Biochemist: The target is the N-acetyltransferase domain of mycothiol acetyltransferase from Geodermatophilus obscurus: VQVRTFRSGTDEQAWLRTNARAFASHPEQGSWTAEDLRLREAEPWFDPAGFFLAWDGDRLLGSHWTKVHPPGDEGPEAVGEVYVLGIDPDAQGLGLGRALTDVGLAHLRRLGLRQVLLYVEEDNTAAVTLYERSGFTRHAVDVSWRRAR

The starting nanobody, numbered sequentially along its chain, is: EVQLVESGGGLVQPGGSLRLSCAASGFTFRGAEMAWFRQAPGKEREGVSGIGIRGGIAYYADSVKGRFTISSDNAKNTVYLQMNSLRPEDTAVYYCARLGPRLNSIRNPSSAAYWGKGTLVTVSS

Predicted starting complex, target first:
Amino acid sequence: VQVRTFRSGTDEQAWLRTNARAFASHPEQGSWTAEDLRLREAEPWFDPAGFFLAWDGDRLLGSHWTKVHPPGDEGPEAVGEVYVLGIDPDAQGLGLGRALTDVGLAHLRRLGLRQVLLYVEEDNTAAVTLYERSGFTRHAVDVSWRRAR
Amino acid sequence: EVQLVESGGGLVQPGGSLRLSCAASGFTFRGAEMAWFRQAPGKEREGVSGIGIRGGIAYYADSVKGRFTISSDNAKNTVYLQMNSLRPEDTAVYYCARLGPRLNSIRNPSSAAYWGKGTLVTVSS
């Protein structure tokens, strides 16, 4: 398994396929289209250097897309985010969820960010378990999870 | 507390125009993704248009492209929907929404984290 960053113009279809598979039962995240992805790539915050892809040859197994909120948006300082983290169902049980979480968090830490947040629905037991084992604690009941550096 | 207050609804003849406003409070507006949805009687709520406030990037449902324009005014924490060339099928209650933090999409109403109470638009000859 090889981890590299996202290449605009190249990796879109592979990511869309993996995202659809990883979130097949999720009504909104699993339904991203090429247009949805293009819109996000055009946003001022988009930075492919923080968008990690895990490959086995030419097969994408999972990804961790990070986001940085500028000062003022999520508090007085810049805040990192685990934006989208997804693992192909056929790659489950390989520790990729934790490995990609760690890669993205290391990137955000290297940028000097003191806090990282994420959003997950409370009834998503698998995601909640992963994030608790990765050192996140609940910040608000239904809204966000934060990890201080 | 998040509050979204729509205004500008009313009765208009086919071919007419109407401008909706949504005053937002209780969150950092410039970092938000905002959208308009609508619900016609007997139908499911459907997405109309969305905009990422910081980037100003707007998108639209196919049924309204070329006729509706979404915009925002950061100084006033307000989102607008300019509706031109209105048709009877545009009749609906229009809702302002703040989309959730992950997928900025209007294809599924569950993408919205917060809703306004709506403003009625009636297009009738």

Structural biologist: Every structure and every effect on binding here is computed, not measured.

Biochemist: What does L103N, in the binder's CDR3, do?

Structural biologist: Predicted binding is weaker. Neither this variant nor the starting design settles into a reliable pose, so contacts cannot explain the difference. Leu103 stays.

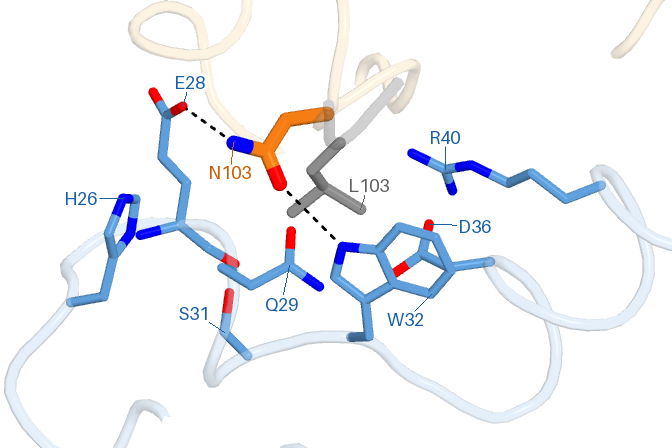
L103N near target Gln29, Trp32 and Arg40, with the old side chain gray, the new one orange and target residues blue. Throughout, dashed lines are the polar contacts of just the one model drawn; only those that persist from model to model count as bonds in the text.

Biochemist: What about L103A together with I106Y, also in CDR3?

Structural biologist: The pair is predicted to be very helpful, and becomes the best design so far. A credible pose emerges, in which the backbone of binder Ala103 hydrogen-bonds to target Arg40, while binder Tyr106 grazes target Leu39, Arg40 and Glu43. This variant alone cannot tell us which change matters.

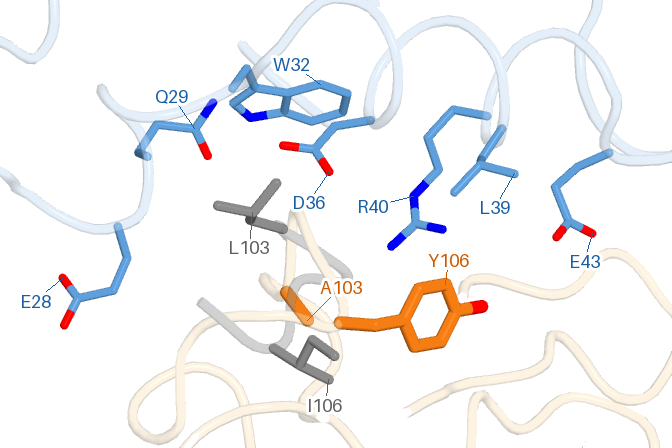
L103A and I106Y, with target Trp32, Leu39, Arg40 and Glu43.

Biochemist: Suppose we keep Tyr106 and restore the leucine with A103L?

Structural biologist: Predicted binding is about the same, so Ala103 stays. The leucine nestles against target Trp15, Gln29, Trp32 and Val84, and the backbone bond to target Arg40 passes from binder position 103 to Asn104. But Asn104 loses its contacts with target Glu28 and Trp32, perhaps cancelling the benefit. Since this variant differs from the start only by I106Y, the tyrosine appears to account for the earlier gain.

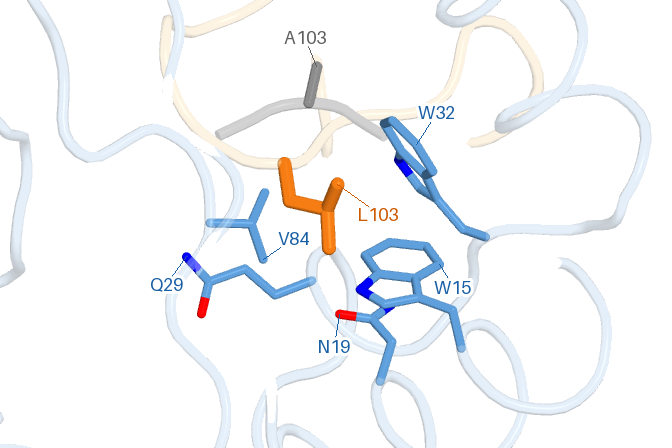
A103L, with the old binder laid onto the new pose, among target Trp15, Gln29, Trp32 and Val84.

Biochemist: How does S105D, in the same loop, fare?

Structural biologist: Predicted binding is much weaker, and serine is retained. Binder Ser105 lightly touches target Asp36 and Arg40, whereas the aspartate variant has no dependable pose. A negative charge so close to Asp36 is probably repelled.

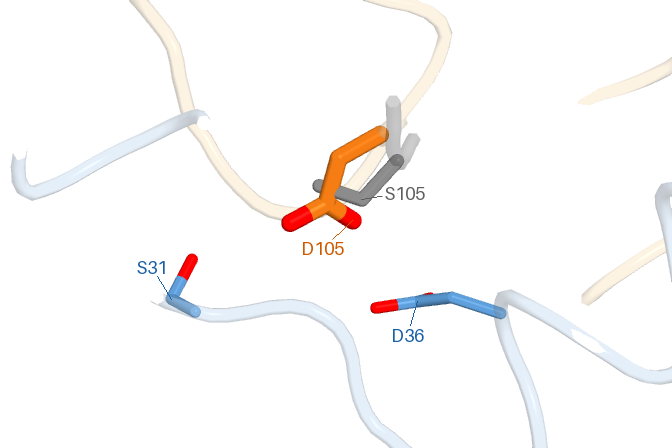
S105D laid onto the earlier design's pose, beside target Ser31 and Asp36.

Biochemist: And two methionines, G31M in CDR1 with A103M in CDR3?

Structural biologist: Together they are predicted to be very harmful, and neither is kept. Binder Gly31 only brushes target Asp73, and Ala103 makes its backbone bond to target Arg40. With the methionines, the binder cannot be placed with confidence. Crowding is possible, but the loss cannot be assigned to either change.

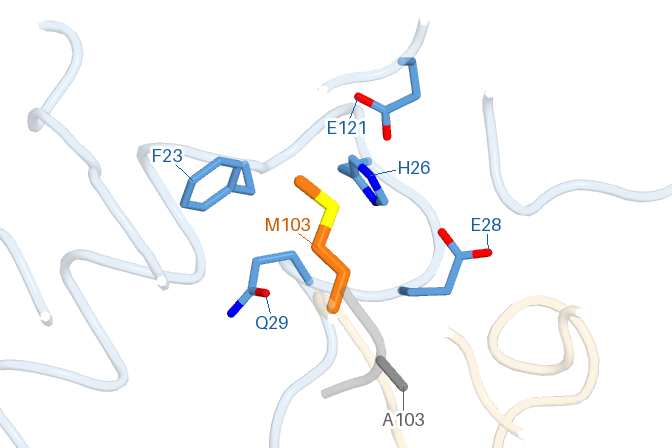
A103M, with target Phe23, His26, Glu28 and Gln29.

Biochemist: What happens with Y106D?

Structural biologist: Binding is predicted to be far weaker, so Tyr106 remains. Its light contacts with target Leu39, Arg40 and Glu43 give way to an uncertain pose. Aspartate might pair with Arg40, but it offers little to the oily Leu39 and shares the charge of Glu43, which may explain the result.

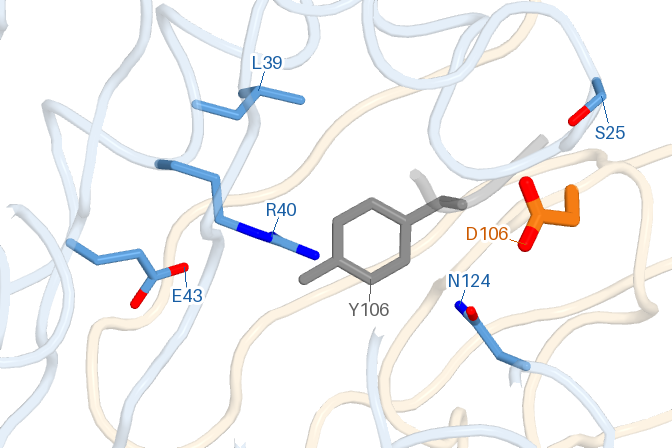
Y106D laid onto the earlier design's pose, near target Leu39, Arg40 and Glu43.

Biochemist: What about shortening a CDR3 side chain with N104A?

Structural biologist: That is predicted to be helpful, giving a new best design so far. Binder Asn104 hydrogen-bonds to the backbone of target Glu28 and rests against target Trp32. Alanine gives up the bond but keeps the tryptophan contact. A small nonpolar group may fit beside that ring better than an amide, which is costly to pull out of water.

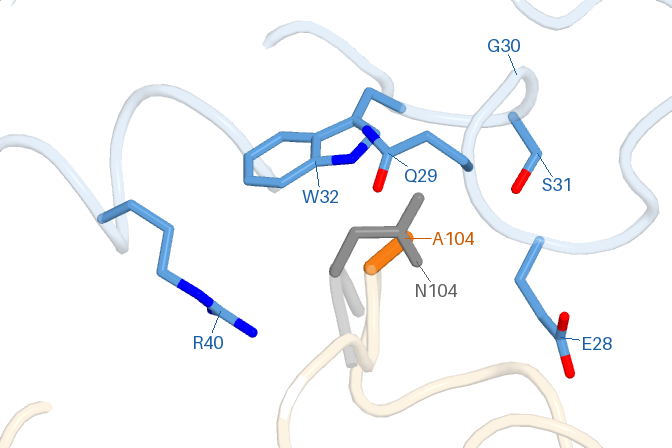
N104A, with target Glu28, Gln29, Trp32 and Arg40.

Biochemist: With Ala104 in place, what does R102P do?

Structural biologist: It makes predicted binding much weaker and is dropped. Binder Arg102, in CDR3, lies against target Tyr119, hydrogen-bonds to its backbone and forms a salt bridge with target Glu121. Proline touches target Tyr83 and Tyr119 but makes neither polar interaction, and binder Arg30 also loses its salt bridge to target Asp73. Proline cannot donate a hydrogen bond, and it may also distort the loop.

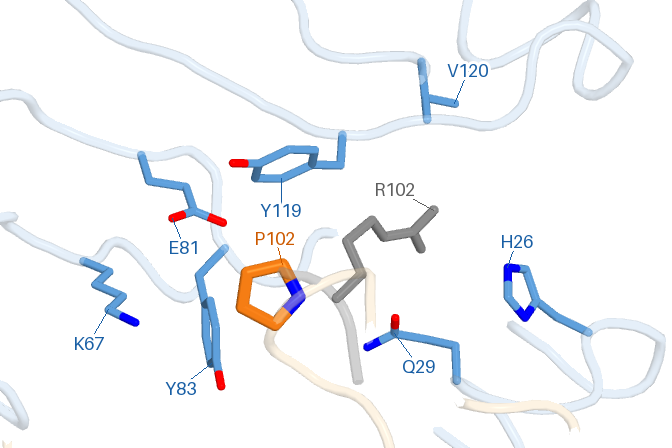
R102P, with target Tyr83, Tyr119 and Val120.

Biochemist: And A103L again, this time next to Ala104?

Structural biologist: Now predicted binding is stronger, and this becomes the best design so far. Where binder Ala103 offered a backbone bond to target Arg40, leucine tucks among target Phe23, Gln29, Trp32 and Val84, a largely hydrophobic group. The backbones of binder Leu103 and Ala104 both hydrogen-bond to Trp32. Binder Arg102 gains contact with target Tyr83 and loses its bridge to Glu121, so that bridge seems dispensable.

The same change made no real difference beside Asn104, which suggests that the smaller neighbor lets the leucine seat properly.

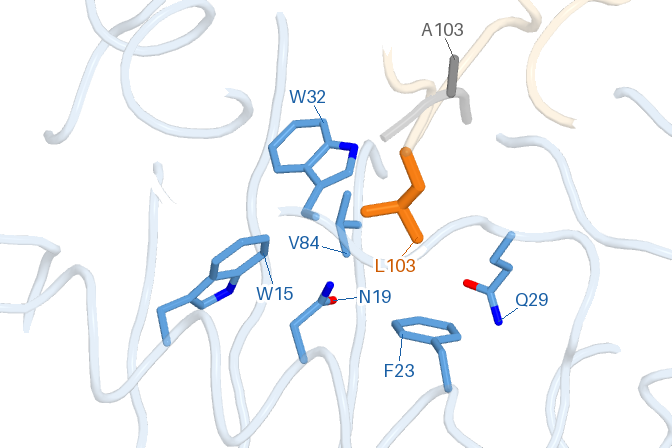
A103L, with the old binder laid onto the new pose, among target Phe23, Gln29, Trp32 and Val84.

Biochemist: What about A113H, toward the end of CDR3?

Structural biologist: It is predicted to be harmless, but no improvement, so alanine stays. Neither side chain makes lasting contact with the target. Elsewhere, binder Arg30 picks up a hydrogen bond to the backbone of target Gly72, and binder Tyr106 meets target Arg40, with no evident net benefit.

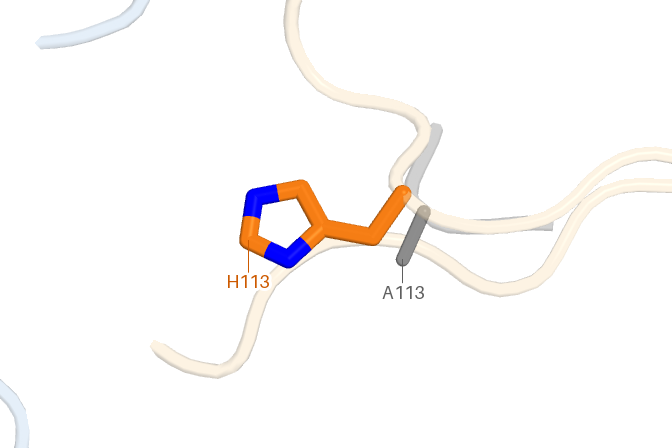
A113H, with no target residue close enough to be drawn.

Biochemist: How does P101S, earlier in that loop, turn out?

Structural biologist: Much weaker binding is predicted, and the proline is kept. Both binder residues sit against target Tyr119, but with serine the pose shifts. Proline's rigid ring may hold CDR3 in shape, and it probably suits an aromatic face better than a small hydroxyl does.

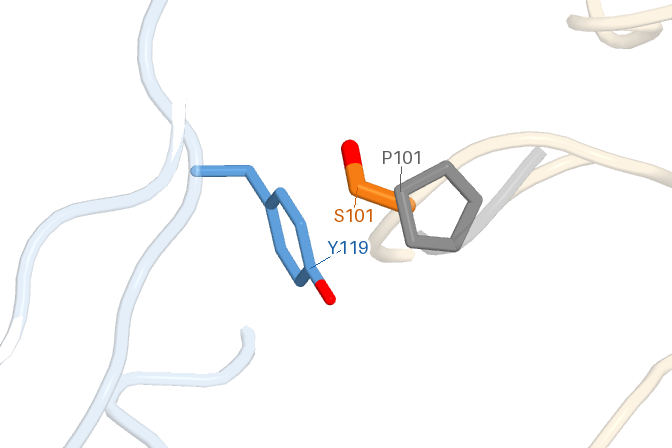
P101S beside target Tyr119.

Biochemist: What of G52N in CDR2, combined with L99I in CDR3?

Structural biologist: The combination is predicted to be very harmful and is set aside. Binder Gly52 just reaches target Glu43, while binder Leu99 has no consistent target contact. The variant lacks a trustworthy pose, and either change could be responsible.

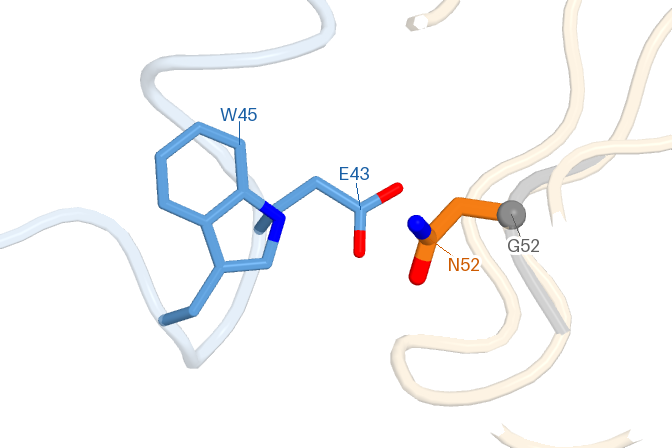
G52N laid onto the earlier design's pose, near target Glu43 and Trp45.

Biochemist: And G52H by itself?

Structural biologist: Predicted binding is again far weaker, so Gly52 stays. Its glancing contact with target Glu43 is replaced by no clear pose at all. There may be no room for a large side chain, or CDR2 may need glycine's backbone freedom. Either would also fit the asparagine variant, without clearing L99I.

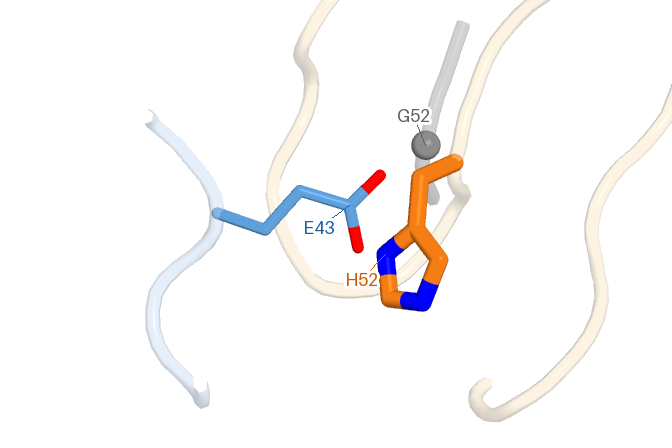
G52H beside target Glu43.

Biochemist: What does a positive charge do, with Y106R?

Structural biologist: It is predicted to be very harmful, and tyrosine is retained. Binder Tyr106 now rests on target Leu39, and with arginine the pose becomes unreliable. Repulsion from target Arg40 may contribute. But since both charges do badly here, and the original isoleucine also trails tyrosine, the simpler inference is that this spot favors an uncharged aromatic ring.

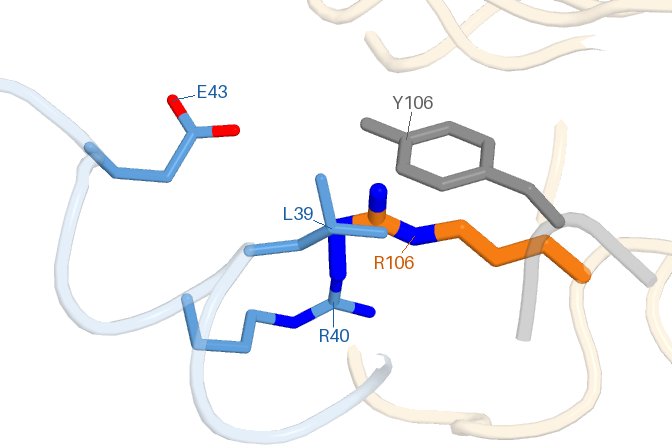
Y106R, with target Leu39, Arg40 and Glu43.

Biochemist: What about E33Y, in CDR1?

Structural biologist: Predicted binding is much weaker, so glutamate stays. Binder Glu33 forms a salt bridge with target Arg40, despite lying near the like-charged target Glu43. Tyrosine instead leans on Glu43 and hydrogen-bonds to target Trp45.

Other contacts rearrange too. Binder Leu103 and Ala104 gain contacts with target Arg40 and Glu28, respectively, but binder Ile57 leaves target Leu39, Arg102 leaves Tyr83, and Leu103 leaves Phe23. The salt bridge and the original fit seem to be worth more than relief from the repulsion.

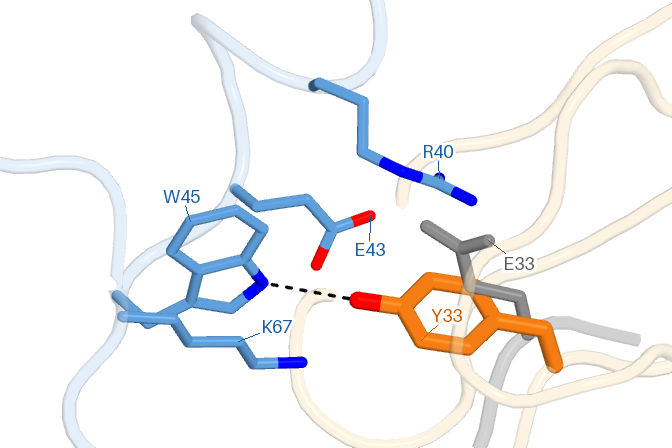
E33Y, with target Arg40, Glu43 and Trp45.

Biochemist: And R107V, in CDR3?

Structural biologist: That change is predicted to be very harmful and is not carried forward. Binder Arg107 makes a salt bridge with target Asp36, while the valine variant finds no convincing pose. Short, uncharged valine cannot replace that pairing, which probably helps anchor the loop.

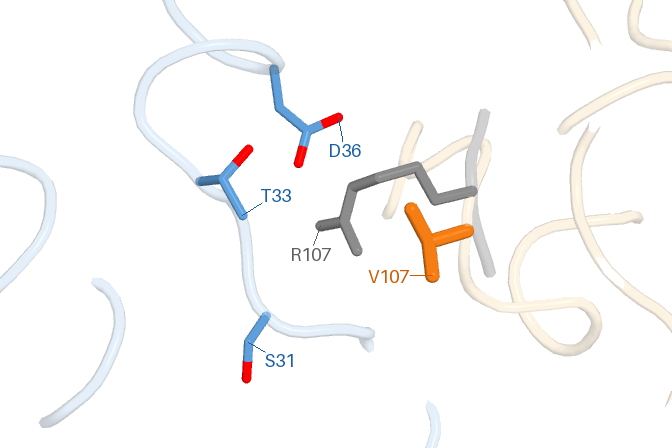
R107V laid onto the earlier design's pose, near target Ser31, Thr33 and Asp36.

Biochemist: Which design is the best overall?

Structural biologist: The one carrying N104A and I106Y, with position 103 back at leucine. Its predicted binding is much stronger than the start's, although confidence in the modelled interface is only moderate. Its sequence is: EVQLVESGGGLVQPGGSLRLSCAASGFTFRGAEMAWFRQAPGKEREGVSGIGIRGGIAYYADSVKGRFTISSDNAKNTVYLQMNSLRPEDTAVYYCARLGPRLASYRNPSSAAYWGKGTLVTVSS

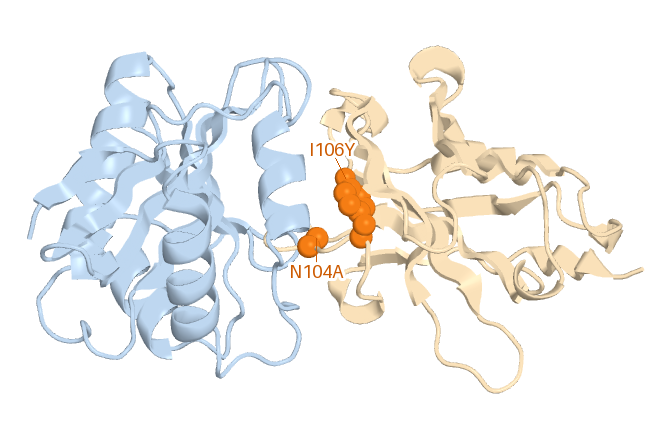
The whole final complex, with the target pale blue, the binder pale orange and the side chains that differ from the start as orange spheres.

Biochemist: So what does this target want from a binder?

Structural biologist: The predictions favor an interface carried mainly by binder positions 101 to 107. They favor rigid Pro101 and hydrogen-bonding Arg102 against target Tyr119, and hydrophobic Leu103 among target Phe23, Trp32 and Val84, with small Ala104 beside it. Target Asp36 is best met by neutral Ser105, which hydrogen-bonds to it, and positive Arg107. Target Leu39 suits aromatic Tyr106.

Outside CDR3, the predictions favor acidic Glu33 opposite target Arg40, and glycine at binder position 52. Other binder residues add contacts that no variant tests: Thr28 with target Asp73, Arg54 with Pro70 and Asp73, and Ile57 and Tyr59 around Leu39.

On the binder, the predictions argue against a negative charge at 105, either charge at 106, bulk at 52, replacing Pro101 with serine, and giving up the charged side chains at 33, 102 or 107.